The target is cell division protein ZapA from Synergistales.

Target sequence: MIKVGMDEDKRTVELNLGGRHYNIKTSLDDETTRRVVEILQEAFSQTSNRLGQEERFLLTSLHLAYNMVFLERRLQDALKDTEG

Starting binder: MSEEERRRVIKLLRRAARGQVRVLKRLIKKVGDPEVKKALKAHKELVVDVTDFVISVLRQMGS

Backbone model:
Amino acid sequence: MIKVGMDEDKRTVELNLGGRHYNIKTSLDDETTRRVVEILQEAFSQTSNRLGQEERFLLTSLHLAYNMVFLERRLQDALKDTEG
Amino acid sequence: MSEEERRRVIKLLRRAARGQVRVLKRLIKKVGDPEVKKALKAHKELVVDVTDFVISVLRQMGS
Repeated sequence: MIKVGMDEDKRTVELNLGGRHYNIKTSLDDETTRRVVEILQEAFSQTSNRLGQEERFLLTSLHLAYNMVFLERRLQDALKDTEG
Repeated sequence: MSEEERRRVIKLLRRAARGQVRVLKRLIKKVGDPEVKKALKAHKELVVDVTDFVISVLRQMGS
């Protein structure tokens, strides 16, 4: 069994949050990665700087999850319209 | 931050991503316009990859 193509899809990118650097493996292209990093950094910057680094990103992650649920509901509404 | 909280948030992210993927798969089958279908397929793949990206950051912060 050959797995070469799956390993070739990922590369390492650097993410800077609150002055700390993280190395993340991703299959996202360069342009998409820049946009994702920018969005994460902006959301992180809006969390209270009185919180620890992990707590700030935990809140950032919860914000993302809420946005995903809202988008899912909007997509379900669109699906209902096309079915109906 | 506790390890339990991190695991709970990771589970919530995965659940949210899977739910959106499920709806996107249905919408892709219903949409006739090939350009809209292509965009929805791209978004479905993006949701998975972005979710994995965020989870990787959460895990790295806990190690």

All structures and binding outcomes here are computed predictions, not experimental measurements.

The first variant makes the binder edits V23H and H43Y. V23, in helix 1, lies against target E72, L75 and Q76, while H43, in helix 2, grazes target L71. Relative to the starting design, our first incumbent, the pair is predicted to destabilize the complex greatly. No reliable binding arrangement emerges. The larger side chains may crowd the interface, but neither can be blamed alone.

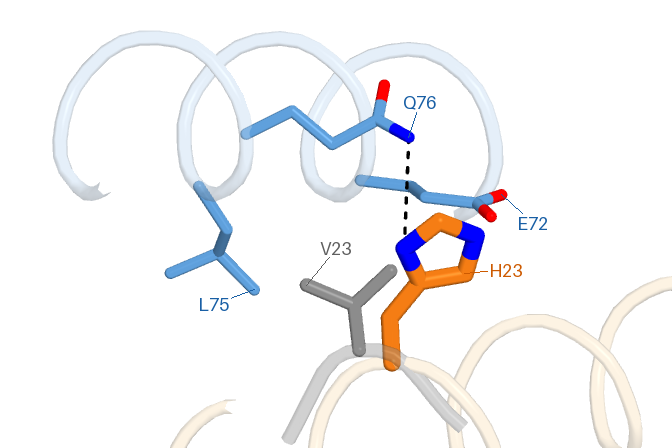
Binder edit V23H, with the old side chain in gray, the new one in orange, and target E72, L75 and Q76 in blue. Dashes in these pictures mark polar contacts in a single prediction; the text goes by what most predictions agree on, which may be fewer bonds.

Next come R8A and Q60H. R8, in helix 1, has no consistent target partner, while Q60, in helix 2, meets target Y22 and hydrogen-bonds to the backbone of target N23. This variant is predicted to stabilize the complex and becomes the incumbent. H60 keeps both interactions and adds target I24, A8 stays unengaged, and binder L12 gains target A65. The histidine ring plausibly covers more of the target's strand, though alanine's preference for helices could also contribute.

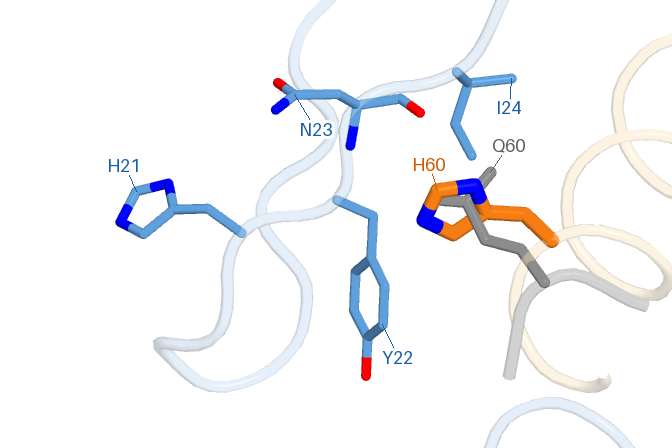
Binder edit Q60H beside target H21, Y22, N23 and I24.

L12M and L58V replace leucines that touch target A65 from helix 1 and target F57 from helix 2, respectively. A large destabilization is predicted. M12 only brushes target A65, while V58 retains its partner. The salt bridge from binder R26 to target E83 disappears, as does binder H60's contact with target Y22. Both replacements are hydrophobic, so shape is the likelier problem.

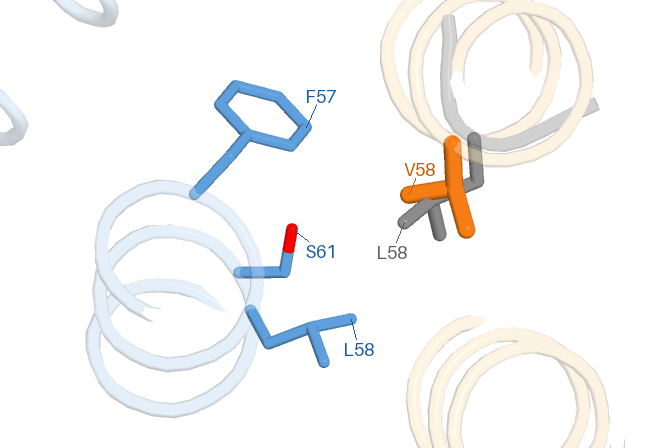
Binder edit L58V with target F57, L58 and S61.

D49L removes a charge from helix 2, where the aspartate rests against target L28 and T32. The edit is predicted to destabilize the complex. Leucine keeps only target L28, and target S61 trades its contact with binder L13 for one with binder L58. A short polar side chain may suit this spot better than a hydrophobic one.

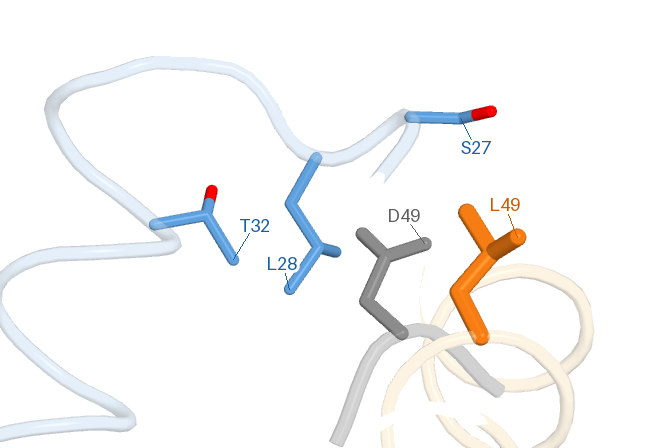
Binder edit D49L near target S27, L28 and T32.

Consider A16Q with L46V. A16, in helix 1, sits against target A65 and M68, and L46, in helix 2, against target R35. Together the edits are predicted to destabilize the complex severely. The binder cannot be placed with confidence, so there are no new contacts to interpret. Glutamine may not fit in the alanine's space, although shortening L46 could also matter.

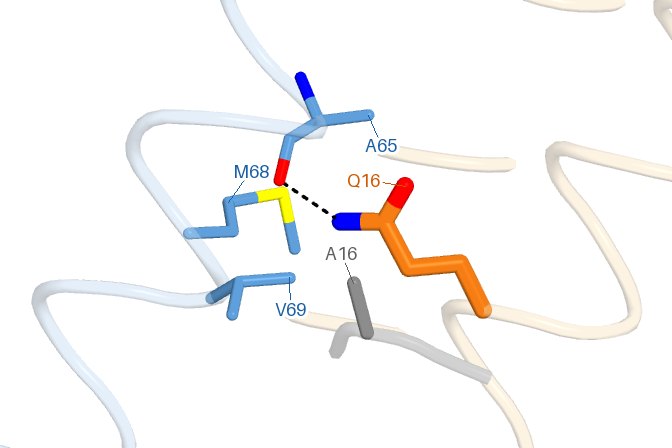
Binder edit A16Q with target A65, M68 and V69.

L12I and R26K both lie in helix 1. L12 touches target A65, while R26 leans on target L79, hydrogen-bonds to target Q76 and forms a salt bridge with target E83. The prediction is a more stable complex, and both edits are carried forward. I12 switches to target L62, and K26 keeps only target L79. The arginine's polar bonds thus appear dispensable here, perhaps because isoleucine's hydrophobic fit compensates.

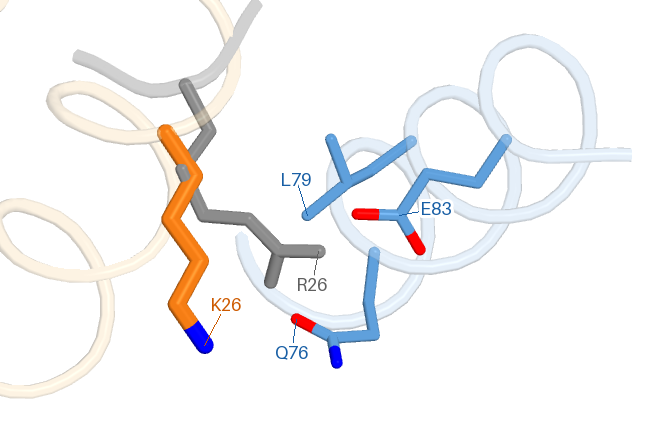
Binder edit R26K with target Q76, L79 and E83.

F53Y adds a hydroxyl to a helix 2 ring nestled among target V13, I24, T26, L28, V36 and L40. This alone is predicted to destabilize the complex greatly. Tyrosine loses target V13 and L28 and gains no hydrogen bond to the target. The likely cost is burying an unpaired polar group in a mostly hydrophobic pocket.

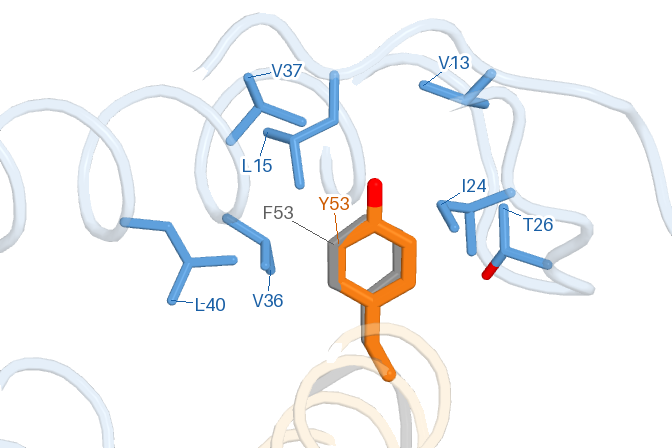
Binder edit F53Y among target V13, L15, I24, T26, V36, V37 and L40.

In helix 1, G19K replaces a glycine that skims target E72, and L24V shortens a leucine resting on target L75. The pair is predicted to destabilize the complex. K19 reaches target E72 without forming a salt bridge, and V24 nearly loses target L75. Binder V50 gains target V36, but binder I12, A16 and V23 all lose some contact. Looser packing along helix 1 probably outweighs the gains.

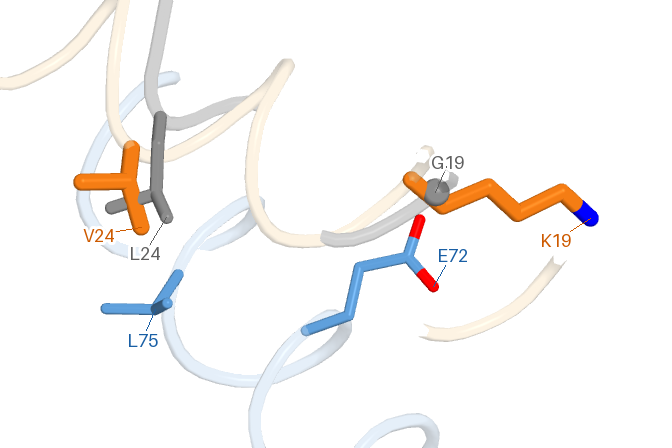
Binder edits G19K and L24V beside target E72 and L75.

V54T swaps a methyl for a hydroxyl in helix 2, where valine touches target L40 and F57. A large stabilization is predicted, making this variant the incumbent. Threonine keeps both partners and adds target S61. Binder L13 shifts from that serine to target L64 and M68, and binder H43 settles against target L71. Threonine preserves valine's branched shape and may be a better neighbor for serine, though no hydrogen bond between them is modelled.

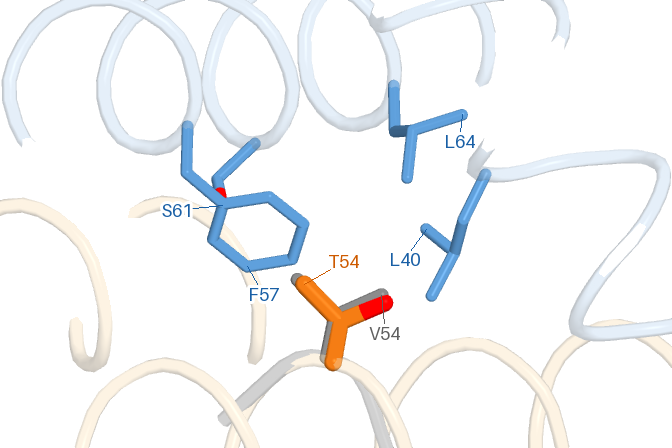
Binder edit V54T with target L40, F57, S61 and L64.

H43V and M61V put valines into helix 2, where H43 contacts target L71 and M61 contacts target Y22, E54 and F57. The variant is predicted to be strongly destabilizing. V43 has no lasting target contact, whereas V61 keeps the methionine's partners. Binder Q20 loses some interactions, and binder L46 leaves target I39. Reduced reach at either edited position could be responsible.

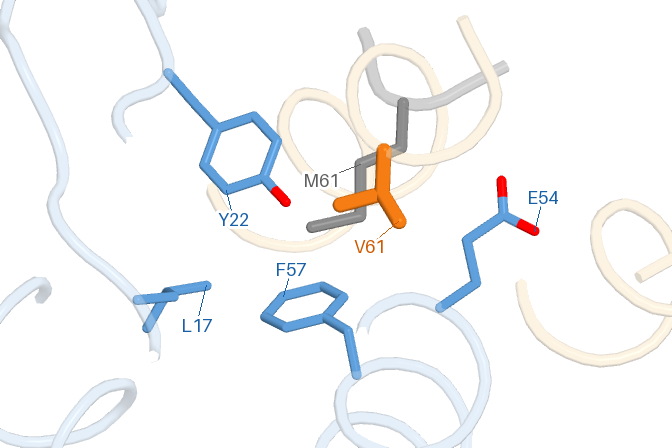
Binder edit M61V with target L17, Y22, E54 and F57.

At the end of helix 2 we take H60T with M61N. H60 touches target Y22 and I24 and bonds to the target's N23 backbone, while M61 spans target Y22, E54 and F57. The edits are predicted to destabilize the complex sharply. T60 retains only target I24, N61 retains only target Y22, and binder F53 loses target L28. Asparagine does hydrogen-bond to the tyrosine, but this apparently cannot repay the lost packing and backbone bond.

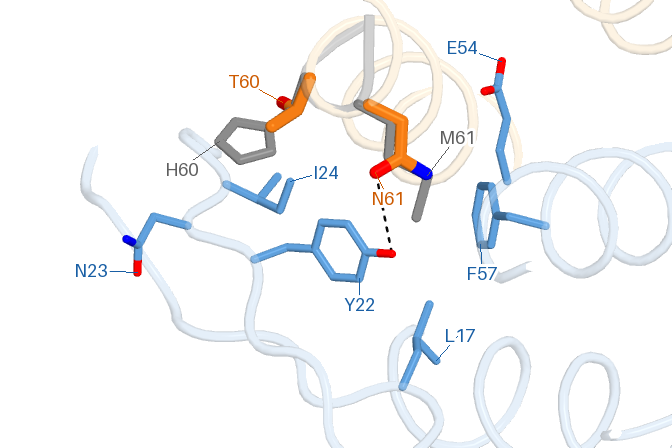
Binder edits H60T and M61N with target L17, Y22, N23, I24, E54 and F57.

V9E puts a charge in helix 1, where valine lies against target L58 and L62. Predicted stability is essentially unchanged, and the incumbent stays. Glutamate keeps both partners and hydrogen-bonds to target S61 and the backbone of target L62. Meanwhile, binder I12 loses target L62 and binder T54 loses target L40, so gains and losses may cancel.

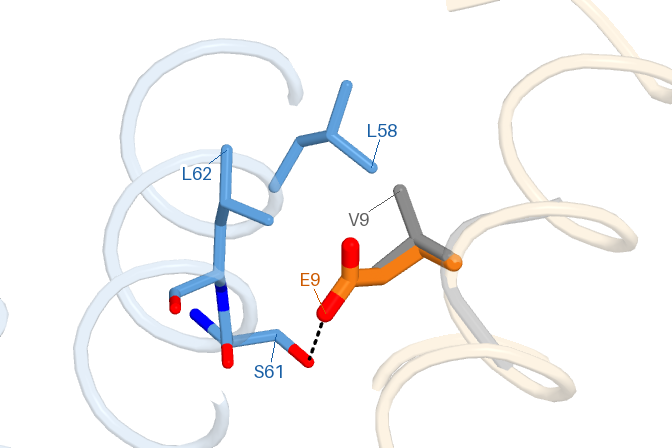
Binder edit V9E beside target L58, S61 and L62.

H43F and V57Y place new aromatic side chains on helix 2. H43 meets target L71, and V57 sits among target L15, I24 and F57. Strong destabilization is predicted, with no dependable model of the bound state. Tyrosine may be too large for the valine's site, but every variant that replaces H43 has also fared poorly, so the cause remains unresolved.

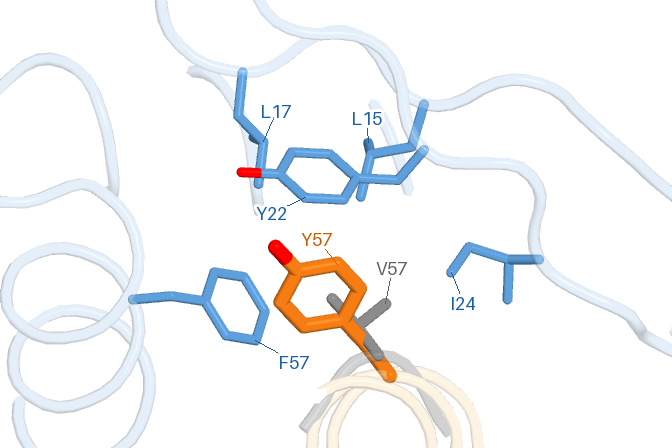
Binder edit V57Y, overlaid on the incumbent's pose, with target L15, L17, Y22, I24 and F57.

S56E changes a helix 2 serine in glancing contact with target I24 and K25. It is predicted to leave stability about the same and is not kept. Glutamate touches these residues just as lightly and forms no salt bridge with the lysine. The position probably lies at the rim, where an extra charge can stay in water.

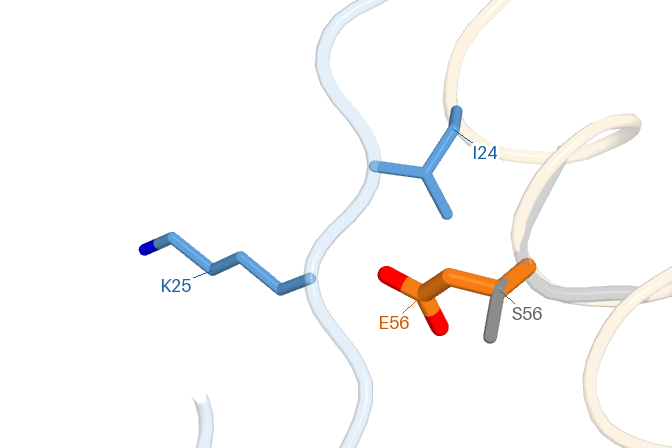
Binder edit S56E near target I24 and K25.

A16H returns to the helix 1 alanine that faces target A65 and M68. The edit is predicted to destabilize the complex greatly. Histidine keeps both partners and adds target V69, and binder A17 and L27 gain contacts too. However, binder L13 retreats from target L64 and M68 to target S61, and binder H43 loses target L71. The ring probably changes how the helices seat, and a need for a small residue would also fit the variant containing A16Q.

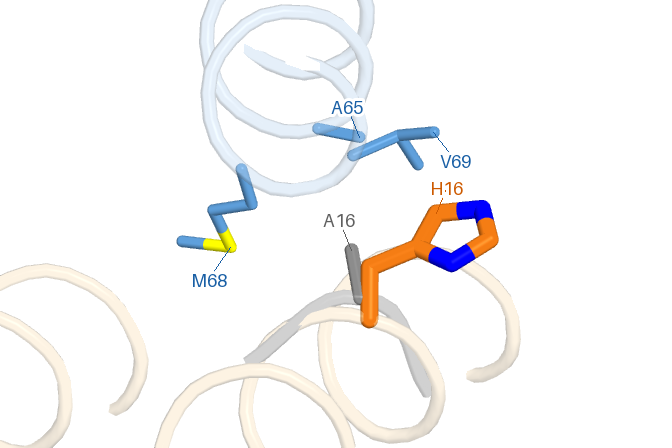
Binder edit A16H with target A65, M68 and V69.

Q20E alters a helix 1 glutamine that hydrogen-bonds to the backbone of target M68 and lies along target L71, E72 and L75. The predicted effect is roughly neutral, so the incumbent stands. Glutamate, lacking the amide donor, loses the bond and keeps only target L71. A new salt bridge between binder R22 and target E72 may make up the difference.

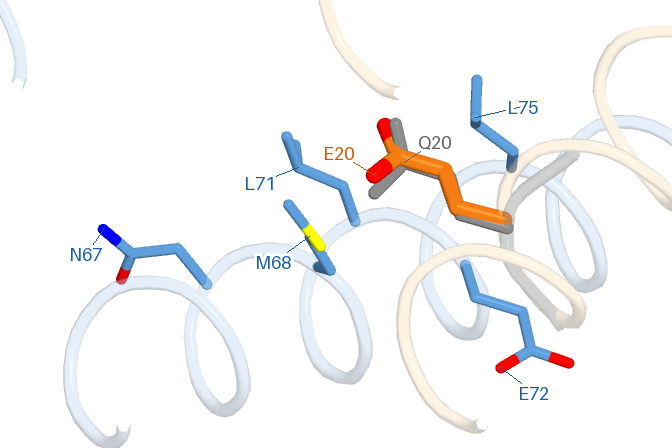
Binder edit Q20E with target N67, M68, L71, E72 and L75.

G19Y and V47Y add a tyrosine to each helix. G19 scarcely reaches target E72, and V47 rests on target M68. The complex is predicted to be much less stable. Y19 contacts and hydrogen-bonds to target E72, and Y47 adds target L71. Yet binder L13 loses target L64 and M68, and binder Q20 loses target L71. One or both rings seem to make their contacts at the expense of existing packing.

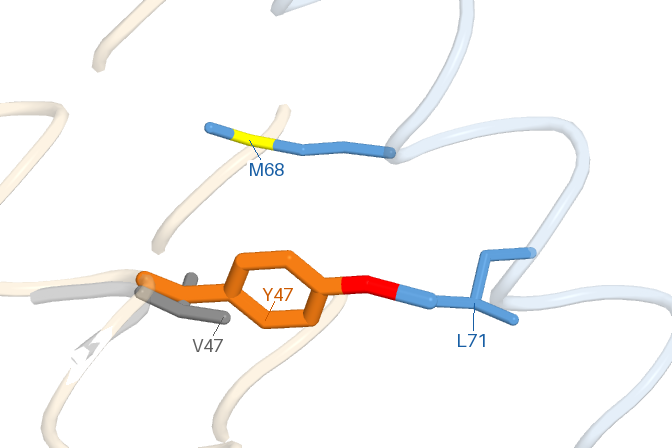
Binder edit V47Y beside target M68 and L71.

Q20Y is paired with T51E. Q20 bonds to the target's M68 backbone and touches target L71, E72 and L75, while T51, in helix 2, only brushes target M68. Predicted stability hardly moves, and neither edit is kept. Y20 lies against target M68, L71 and E72 without the hydrogen bond, and E51 finds no steady partner. The ring's packing may offset what is lost, including the contacts of binder K26 and L27 with target L79 and of binder L13 with target L64.

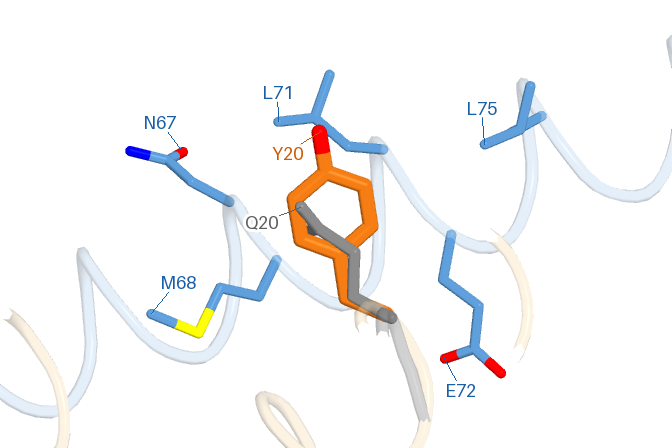
Binder edit Q20Y with target N67, M68, L71, E72 and L75.

The best design therefore carries R8A, L12I, R26K, V54T and Q60H. Its interface is confidently modelled, and its complex is predicted to be far more stable than the starting one.

Final binder: MSEEERRAVIKILRRAARGQVRVLKKLIKKVGDPEVKKALKAHKELVVDVTDFTISVLRHMGS

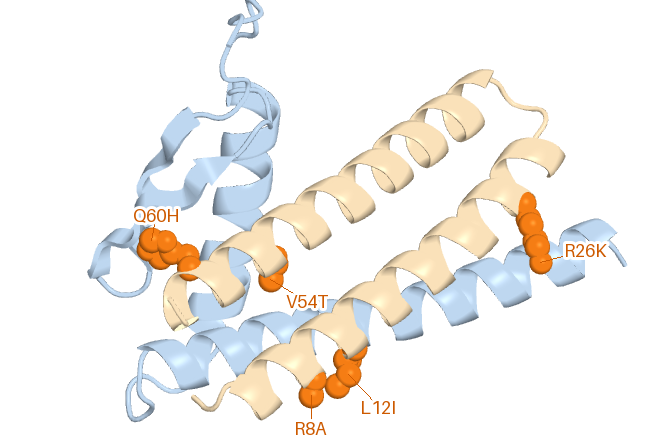
The final complex, with the target in pale blue, the binder in pale orange, and side chains that differ from the start as orange spheres.

For this target, the predictions favor a closely fitted, mostly hydrophobic face across both binder helices. Single edits give the clearest guidance: phenylalanine rather than tyrosine at 53, threonine at 54 beside target S61, a small alanine at 16 against target A65 and M68, and aspartate rather than leucine at 49. Paired edits support, less certainly, I12 and L24 on helix 1, and H43, V57, L58, H60 and M61 on helix 2. Binder L13 is never edited, but its packing against target L64 and M68 accompanies the largest predicted gain.

Binder positions 9, 20 and 56 accept glutamate without predicted benefit, and the hydrogen bond from binder Q20 appears replaceable. The predictions disfavor bulk at 16, a hydroxyl in the pocket around 53 and, more tentatively, enlarging 19, 47 or 57 or shortening 24, 58 or 61. They give little reward for a new hydrogen bond when the surrounding packing is lost along the way.